# Fitting a nanobody to the loops of a bacterial copper-binding protein

The target is a bacterial copper-binding protein. The site addressed here consists mostly of loops, with a cluster of hydrophobic and ring-shaped side chains, a pair of alanines and a glutamate.

Target sequence: MGPAAAADAPKAATLTVAIDGTAFQPAMLTVKAGDSVTWVNKDPFPHTVTSAAGGFDSREIAPGKSWKYTAAKKGEFTYVCIFHPTMSATLKVE

Starting nanobody (VHH): EVQVVESGGGLVQPGGSLRLSCAASGFGSGSYIVSIGWYRQAPGNQHERVAIIVRGGKTMYPDSVKGRFTISRDNAKNTGYLQMNSLKSEDTAVYYCATLILTAGLNFYTYWGQGTQVTVSS

Co-folded model of the target and the binder:
């Protein structure tokens, strides 16, 4: 008999935010530290995912491309697209 | 208190030109304008984005104004400008400036002006 089968440890999740219609969808996302978030740009123009307080910046995400970020720092971070003053959202990391 | 003030609107004939200004003030030292956008709204319509400029100078325009409108900014004056040439009656709208500001506290805020009317009519 091999080692007793432990219950599977919680695995890090990967969650998706769509960038569509010049908006982040959803505009509020809660994840656990260690989870990853993928932003997928479905718009025909470039966007960024930029948070000064959260210390993350995707740089330009071209149309049809995506950016993946592993959320290690706990907190609540507002992020924006620096190309479009109307675009903001929140990432909460617990 | 942060204020964003548009100016330069008015009545102009088709084919004419206007230059709009967007002056932002009242944000403290260590804060700066990340991007400036110009939007317009005619009665009964939704806002249309007409120009964006980011701090590094990159600009973006929709096809409806490309080649006729030019956005620029003077970072020292915290002011953006929209040069509108070859104006058409369909350019008639209230023009609004939106500024995205990064504060010294590392927060982003968007501030809107109250608008300036542009009327293109013979």
């Amino acid at each position: 008999m091999g080692p007793a089968a432990a219950a599977d440890a919680p695995k890090a999740a990967t969650l998706t935010v769509a960038i569509d219609g010049t908006a982040f969808q959803p505009a509020m996302l809660t994840v656990k530290a260690g989870d990853s978030v993928t932003w997928v740009n479905k718009d025909p123009f470039p966007h960024t995912v930029t948070s000064a307080a959260g210390g993350f910046d995707s740089r330009e995400i071209a149309p049809g491309k995506s950016w993946k970020y592993t959320a290690a720092k706990k907190g609540e971070f507002t992020y924006v697209c620096i190309f479009h003053p109307t675009m903001s959202a929140t990432l909460k990391v617990e | 208190e942060v204020q964003v003030v548009e100016s330069g609107g008015g009545l102009v004939q088709p084919g004419g030109s206007l230059r709009l200004s967007c002056a932002a003030s009242g944000f403290g030292s260590g804060s700066y304008i990340v991007s400036i956008g110009w939007y317009r709204q005619a009665p009964g319509n939704q806002h249309e984005r007409v120009a964006i400029i980011v701090r590094g100078g990159k600009t973006m325009y929709p096809d409806s104004v490309k080649g006729r409108f030019t956005i620029s900014r003077d970072n020292a004056k915290n002011t953006g400008y929209l040069q509108m040439n070859s104006l058409k009656s369909e350019d008639t709208a209230v023009y609004y400036c939106a500024t995205l500001i990064l504060t010294a506290g590392l927060n982003f805020y968007t501030y809107w002006g109250q608008g300036t009317q542009v009327t293109v009519s013979s």

All structures and outcomes below were computed, so the rankings reflect predicted interfaces and not measured affinities. Numbering is sequential along each chain and follows no antibody scheme.

At the start, the nanobody's CDR1 and CDR2 met target I82 and F83, its framework met target H84 and T86, and CDR3 spanned from target P85 to A52 and A53. Each candidate was made from, and compared with, the best design so far.

## Polar links and the alanine pair

K58P with T110S ranked worse than the start. In CDR2, K58 had formed a salt bridge with target E60, whereas proline made no lasting contact. In CDR3, serine still lay against target P85 but lacked threonine's hydrogen bond to that residue's backbone. Binder Y39 also lost target T86. Either missing polar link could explain the drop.

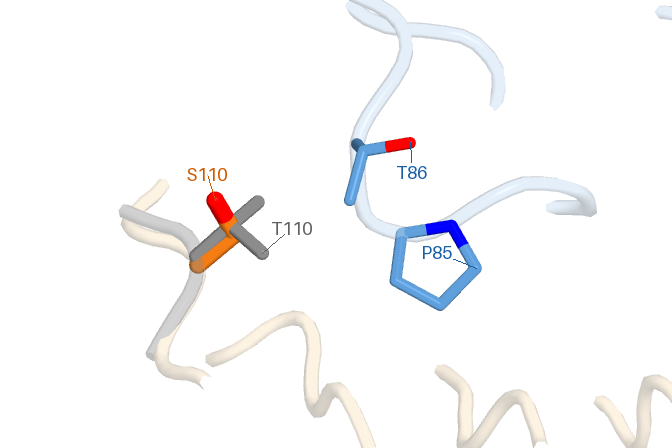
T110S beside target P85 and T86, with the old side chain in gray, the new one in orange and target residues in blue. Each close-up shows one of several predicted models, with close polar atoms joined by dashes; the text follows the consensus of the predictions, so the two can differ.

Y32R with L106G also ranked worse. Neither residue at CDR1 position 32 held a contact with the target. In CDR3, L106 had covered target A52 and A53, which glycine only grazed. Lost nonpolar contact or a floppier loop may have been responsible.

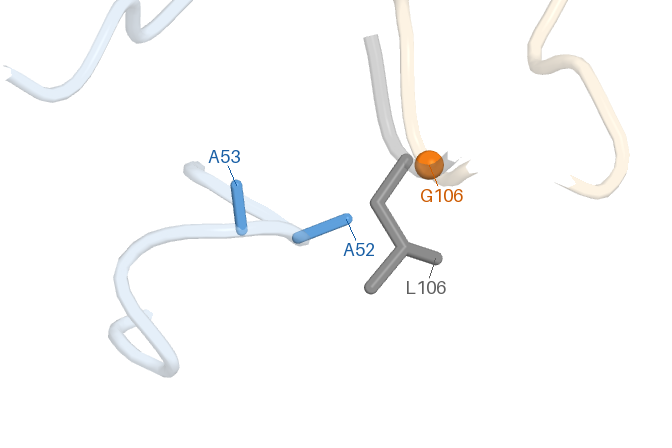
L106G beside target A52 and A53.

## CDR1 and CDR2 around target I82 and F83

The candidate carrying V54Y and L106F ranked better, and both substitutions were carried forward. In CDR2, valine had touched only target F83, while tyrosine reached I82 as well, plausibly because a broad ring can span two hydrophobic side chains. F106 kept target A52 but gave up A53. Elsewhere, binder S35 gained target F83 and binder M60 gained target H84. Since the substitutions came together, neither can take sole credit.

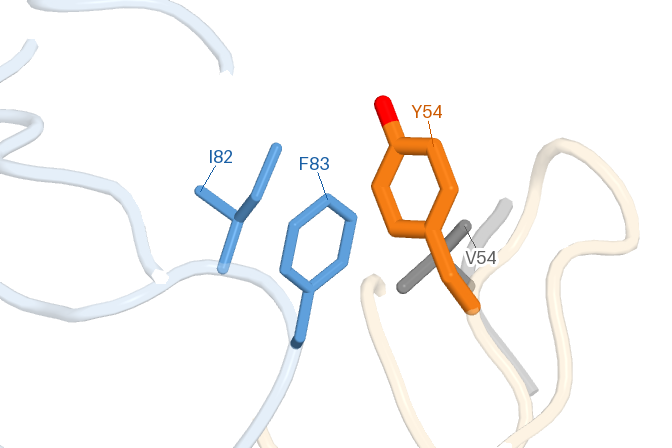
V54Y beside target I82 and F83.

Combining Y54V with M60Y ranked far worse. The complex could not be modelled reliably, leaving no new contacts to read. Y54 had covered target I82 and F83, and M60, also in CDR2, had fitted against target P46, F83 and H84. A stiff tyrosine may follow that uneven surface less well than flexible methionine.

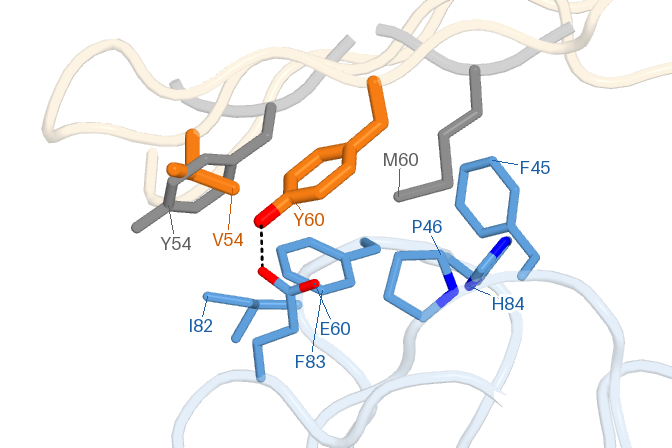
M60Y and Y54V with target F45, P46, E60, I82, F83 and H84.

S35T together with Y54M ranked worse. In CDR1, threonine preserved serine's hydrogen bond to the target I82 backbone and its contact with P85, but lost F83. M54 still touched both of tyrosine's partners. Binder F106 gained a backbone hydrogen bond with target A53, yet binder I52 and M60 lost target H84, and binder K58 lost target F83. This suggests that CDR2 sat less snugly.

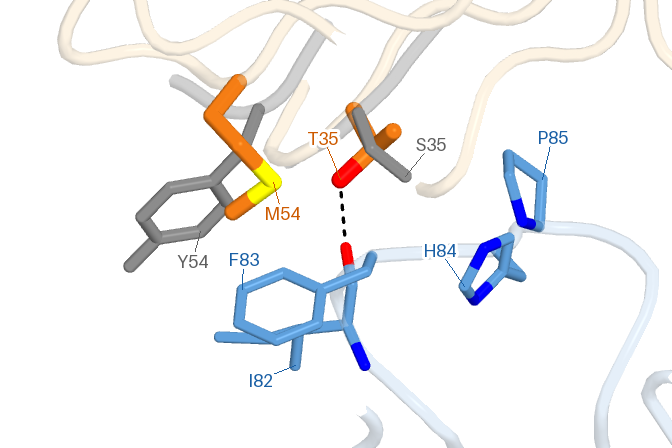
S35T and Y54M with target I82, F83, H84 and P85.

## The surface facing target H84 and P85

On its own, A98W ranked worse. Alanine at the base of CDR3 had touched only target P85, and tryptophan added F83 and H84. Some neighbours gained contacts too, but binder S35, Y39 and I52 lost target F83, T86 and H84, respectively. The bulky ring probably won its contacts by disturbing the surrounding fit.

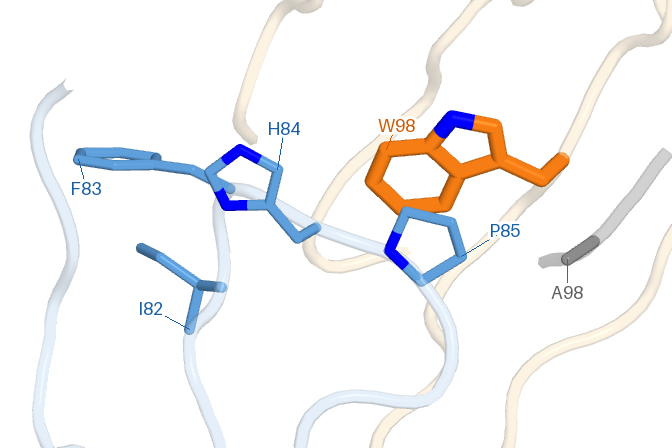
A98W with target I82, F83, H84 and P85.

With S35F and I52L, the design ranked far worse and had no dependable placement on the target. S35 had hydrogen-bonded to the target I82 backbone, and I52 in CDR2 had rested on target F83 and H84. Phenylalanine lacks a hydroxyl and needs much more room, a likely problem, although leucine's different branching may have contributed.

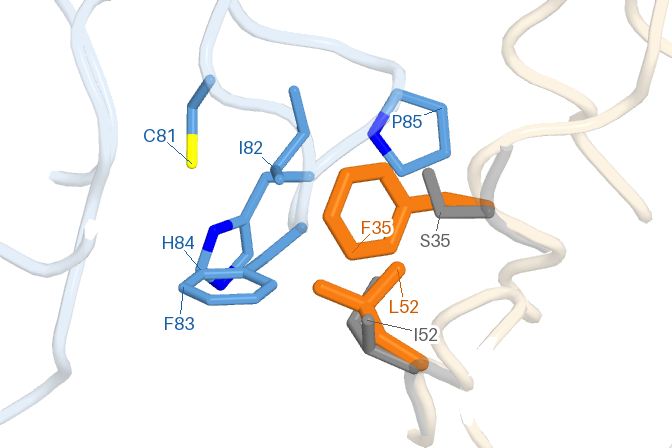
S35F and I52L laid onto the earlier design's pose, with target C81 through P85.

The single substitution I52D ranked better and joined Y54 and F106 in the best design so far. Isoleucine had touched target F83 and H84, while aspartate kept only H84. A short, polar carboxylate may suit the surroundings of a histidine, but no new hydrogen bond or salt bridge appeared at this position, so the contacts alone do not explain the gain.

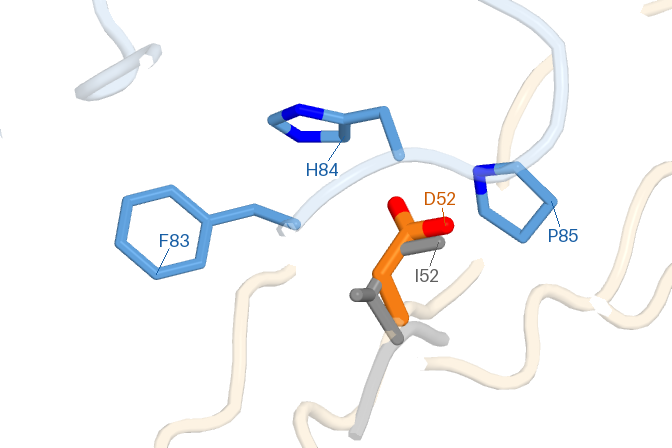
I52D beside target F83, H84 and P85.

D52H paired with F108I ranked far worse, with no trustworthy model of the complex. Histidine put a ring where aspartate had met target H84. In CDR3, F108 had spanned target T50, V80 and I82, a largely nonpolar patch that the smaller isoleucine may have been unable to cover.

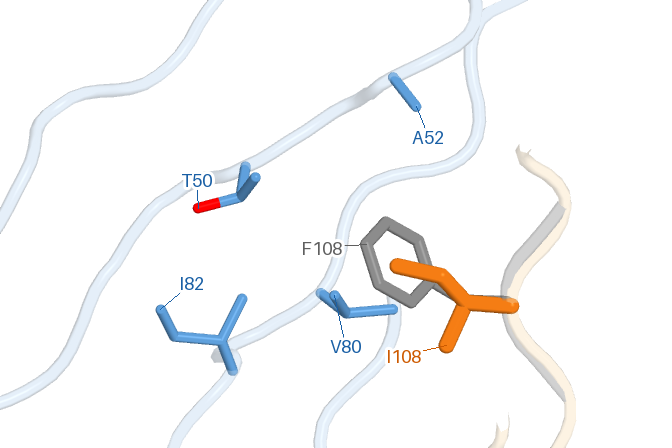
F108I laid onto the earlier design's pose, with target T50, A52, V80 and I82.

S35I plus D52Q likewise ranked far worse, and its position on the target was uncertain. Isoleucine removed the hydroxyl next to the target I82 backbone, while glutamine lengthened and neutralized the side chain facing target H84. Crowding at either spot is plausible.

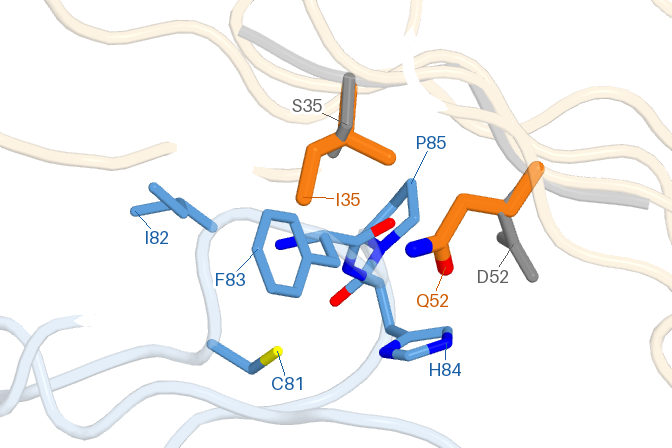
S35I and D52Q laid onto the earlier design's pose, with target C81 through P85.

## Hydrophobic contacts of CDR2 and CDR3

Y54V with F106G ranked far worse. Valine kept target F83 but lost I82, glycine only brushed target A52 and A53, and binder S35 slipped away from target F83. Both positions had carried aromatic rings, so the likely cost was thinner hydrophobic cover on two parts of the site at once.

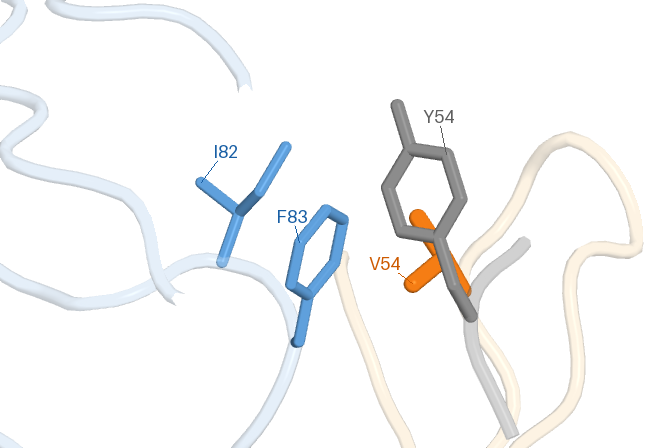
Y54V beside target I82 and F83.

Introducing D52E and Y54W gave a candidate that ranked far worse and could not be placed with confidence. It retained an acid where D52 had met target H84 and an aromatic ring where Y54 had met target I82 and F83. Both side chains grew, suggesting that size mattered as well as chemical class.

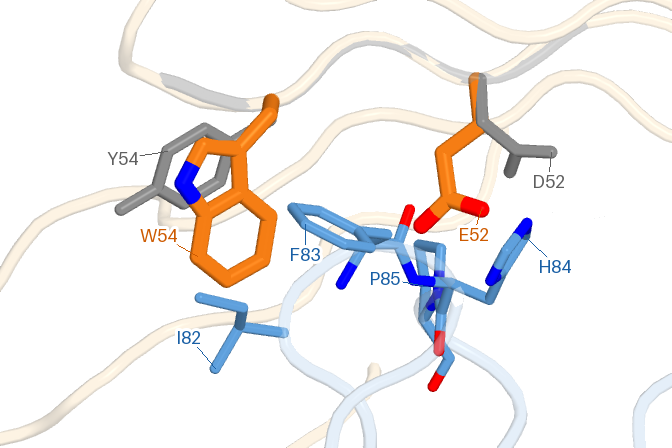
Y54W and D52E laid onto the earlier design's pose, with target I82 through P85.

Y54N and L100G together ranked far worse, again without a reliable complex. Y54 had lain against target I82 and F83, and L100 in CDR3 against target I82 and P85. A small amide and a glycine presumably offered too little nonpolar surface to these residues.

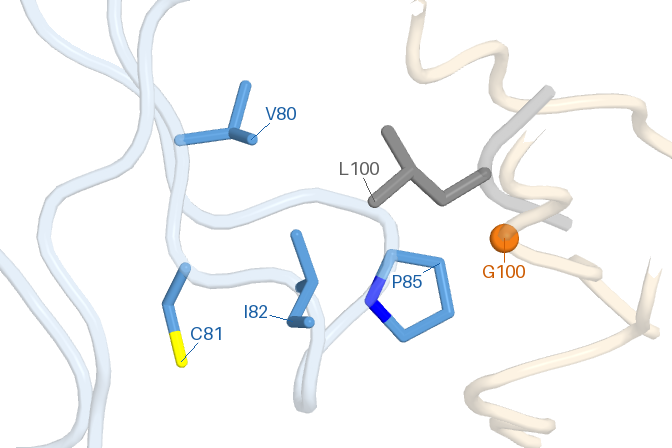
L100G with target V80, C81, I82 and P85.

The M60L and F108D candidate ranked far worse, and its contacts could not be established. M60 had reached target F45, P46, F83 and H84, which branched leucine might not manage. Aspartate at binder position 108 brought a charge to where a ring had covered target V80 and I82, and burying an unpaired charge is usually costly.

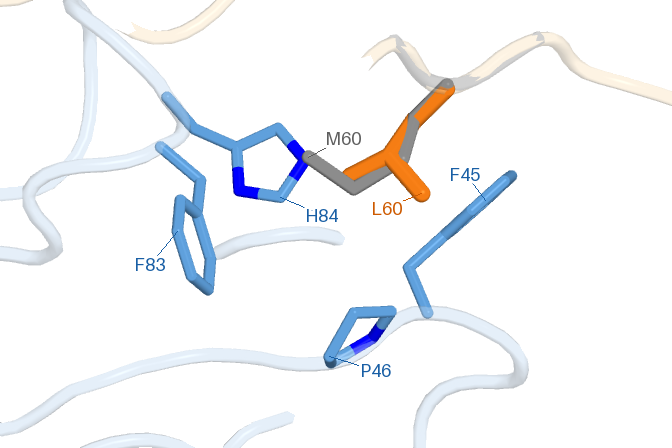
M60L laid onto the earlier design's pose, with target F45, P46, F83 and H84.

S35N with Y54R ranked far worse and yielded no convincing arrangement. Asparagine can form hydrogen bonds, but may not match serine's geometry at the target I82 backbone. Arginine replaced the ring on target I82 and F83 with a flexible, charged chain, probably a poorer partner for them.

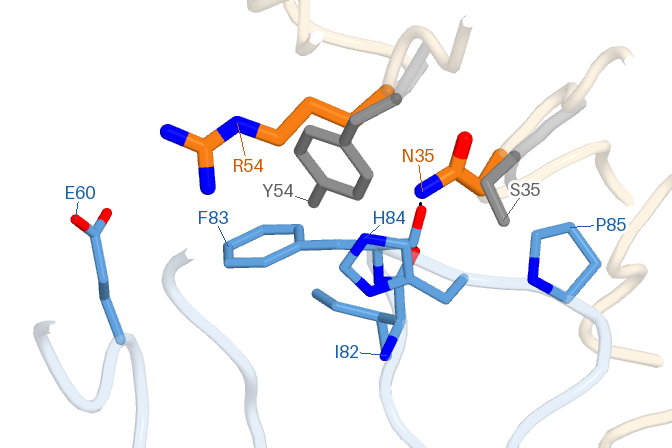
S35N and Y54R with target E60 and I82 through P85.

## CDR3 around target P85

When A98F was combined with T110M, the design ranked far worse and lacked a credible binding geometry. Both original residues had touched target P85, with T110 also hydrogen-bonding to its backbone. Methionine has no hydroxyl, and phenylalanine may have crowded position 98 as tryptophan seemed to.

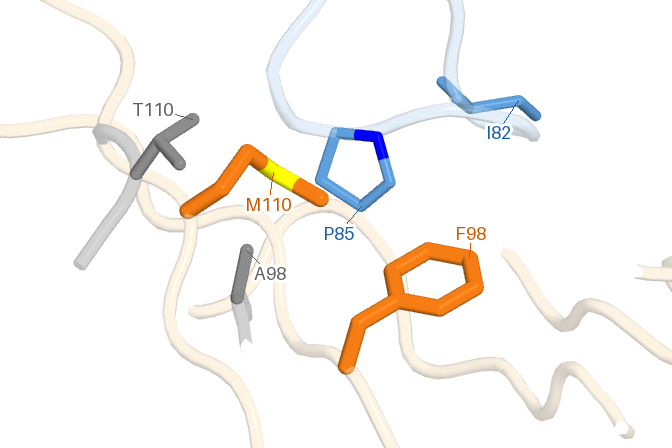
T110M and A98F beside target I82 and P85.

D52L alongside L100F ranked far worse, with the modelled complex too uncertain to interpret. Leucine removed the carboxylate beside target H84, and phenylalanine enlarged the side chain resting on target I82 and P85. Either could have spoiled the fit.

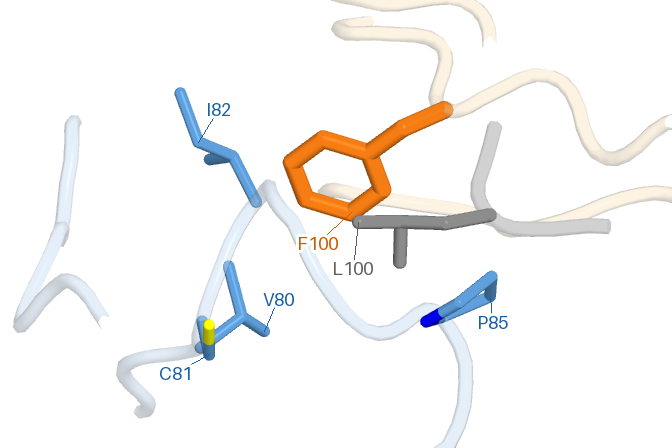
L100F with target V80, C81, I82 and P85.

## The interface as a whole

The best design overall carried I52D, V54Y and L106F. It ranked better than the start, and its interface was predicted with moderate confidence.

Final sequence: EVQVVESGGGLVQPGGSLRLSCAASGFGSGSYIVSIGWYRQAPGNQHERVADIYRGGKTMYPDSVKGRFTISRDNAKNTGYLQMNSLKSEDTAVYYCATLILTAGFNFYTYWGQGTQVTVSS

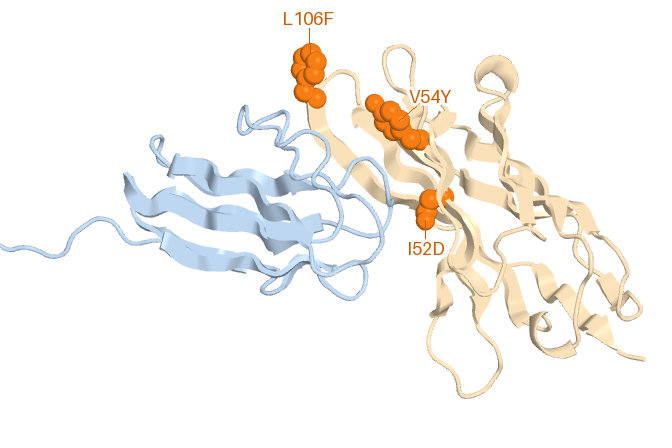
The whole final complex, with the target in pale blue, the binder in pale orange and side chains that differ from the start as orange spheres.

The predictions favor a binder that fits closely around the target loop from I82 to T86. Its hydrophobic cover comes from Y54 on target I82 and F83, M60 on target F45, P46, F83 and H84, L100 on target I82 and P85, and F108 on target T50, V80 and I82. Binder F106 extends this cover to target A52.

Close against the loop, they favor small binder side chains: serine at 35 and threonine at 110 for hydrogen bonds to the target backbone, alanine at 98 beside target P85, and aspartate at 52 beside target H84. Binder K58 supplies a positive charge for target E60. Framework Y39, R49 and W112 meet target T86 but were never varied.

The changes to avoid appear to be added bulk at binder positions 35 and 98, loss of the polar links at 58 and 110, and shrinking or charging the hydrophobic cover. Only I52D and A98W were tested alone, so the other preferences are inferences from paired substitutions.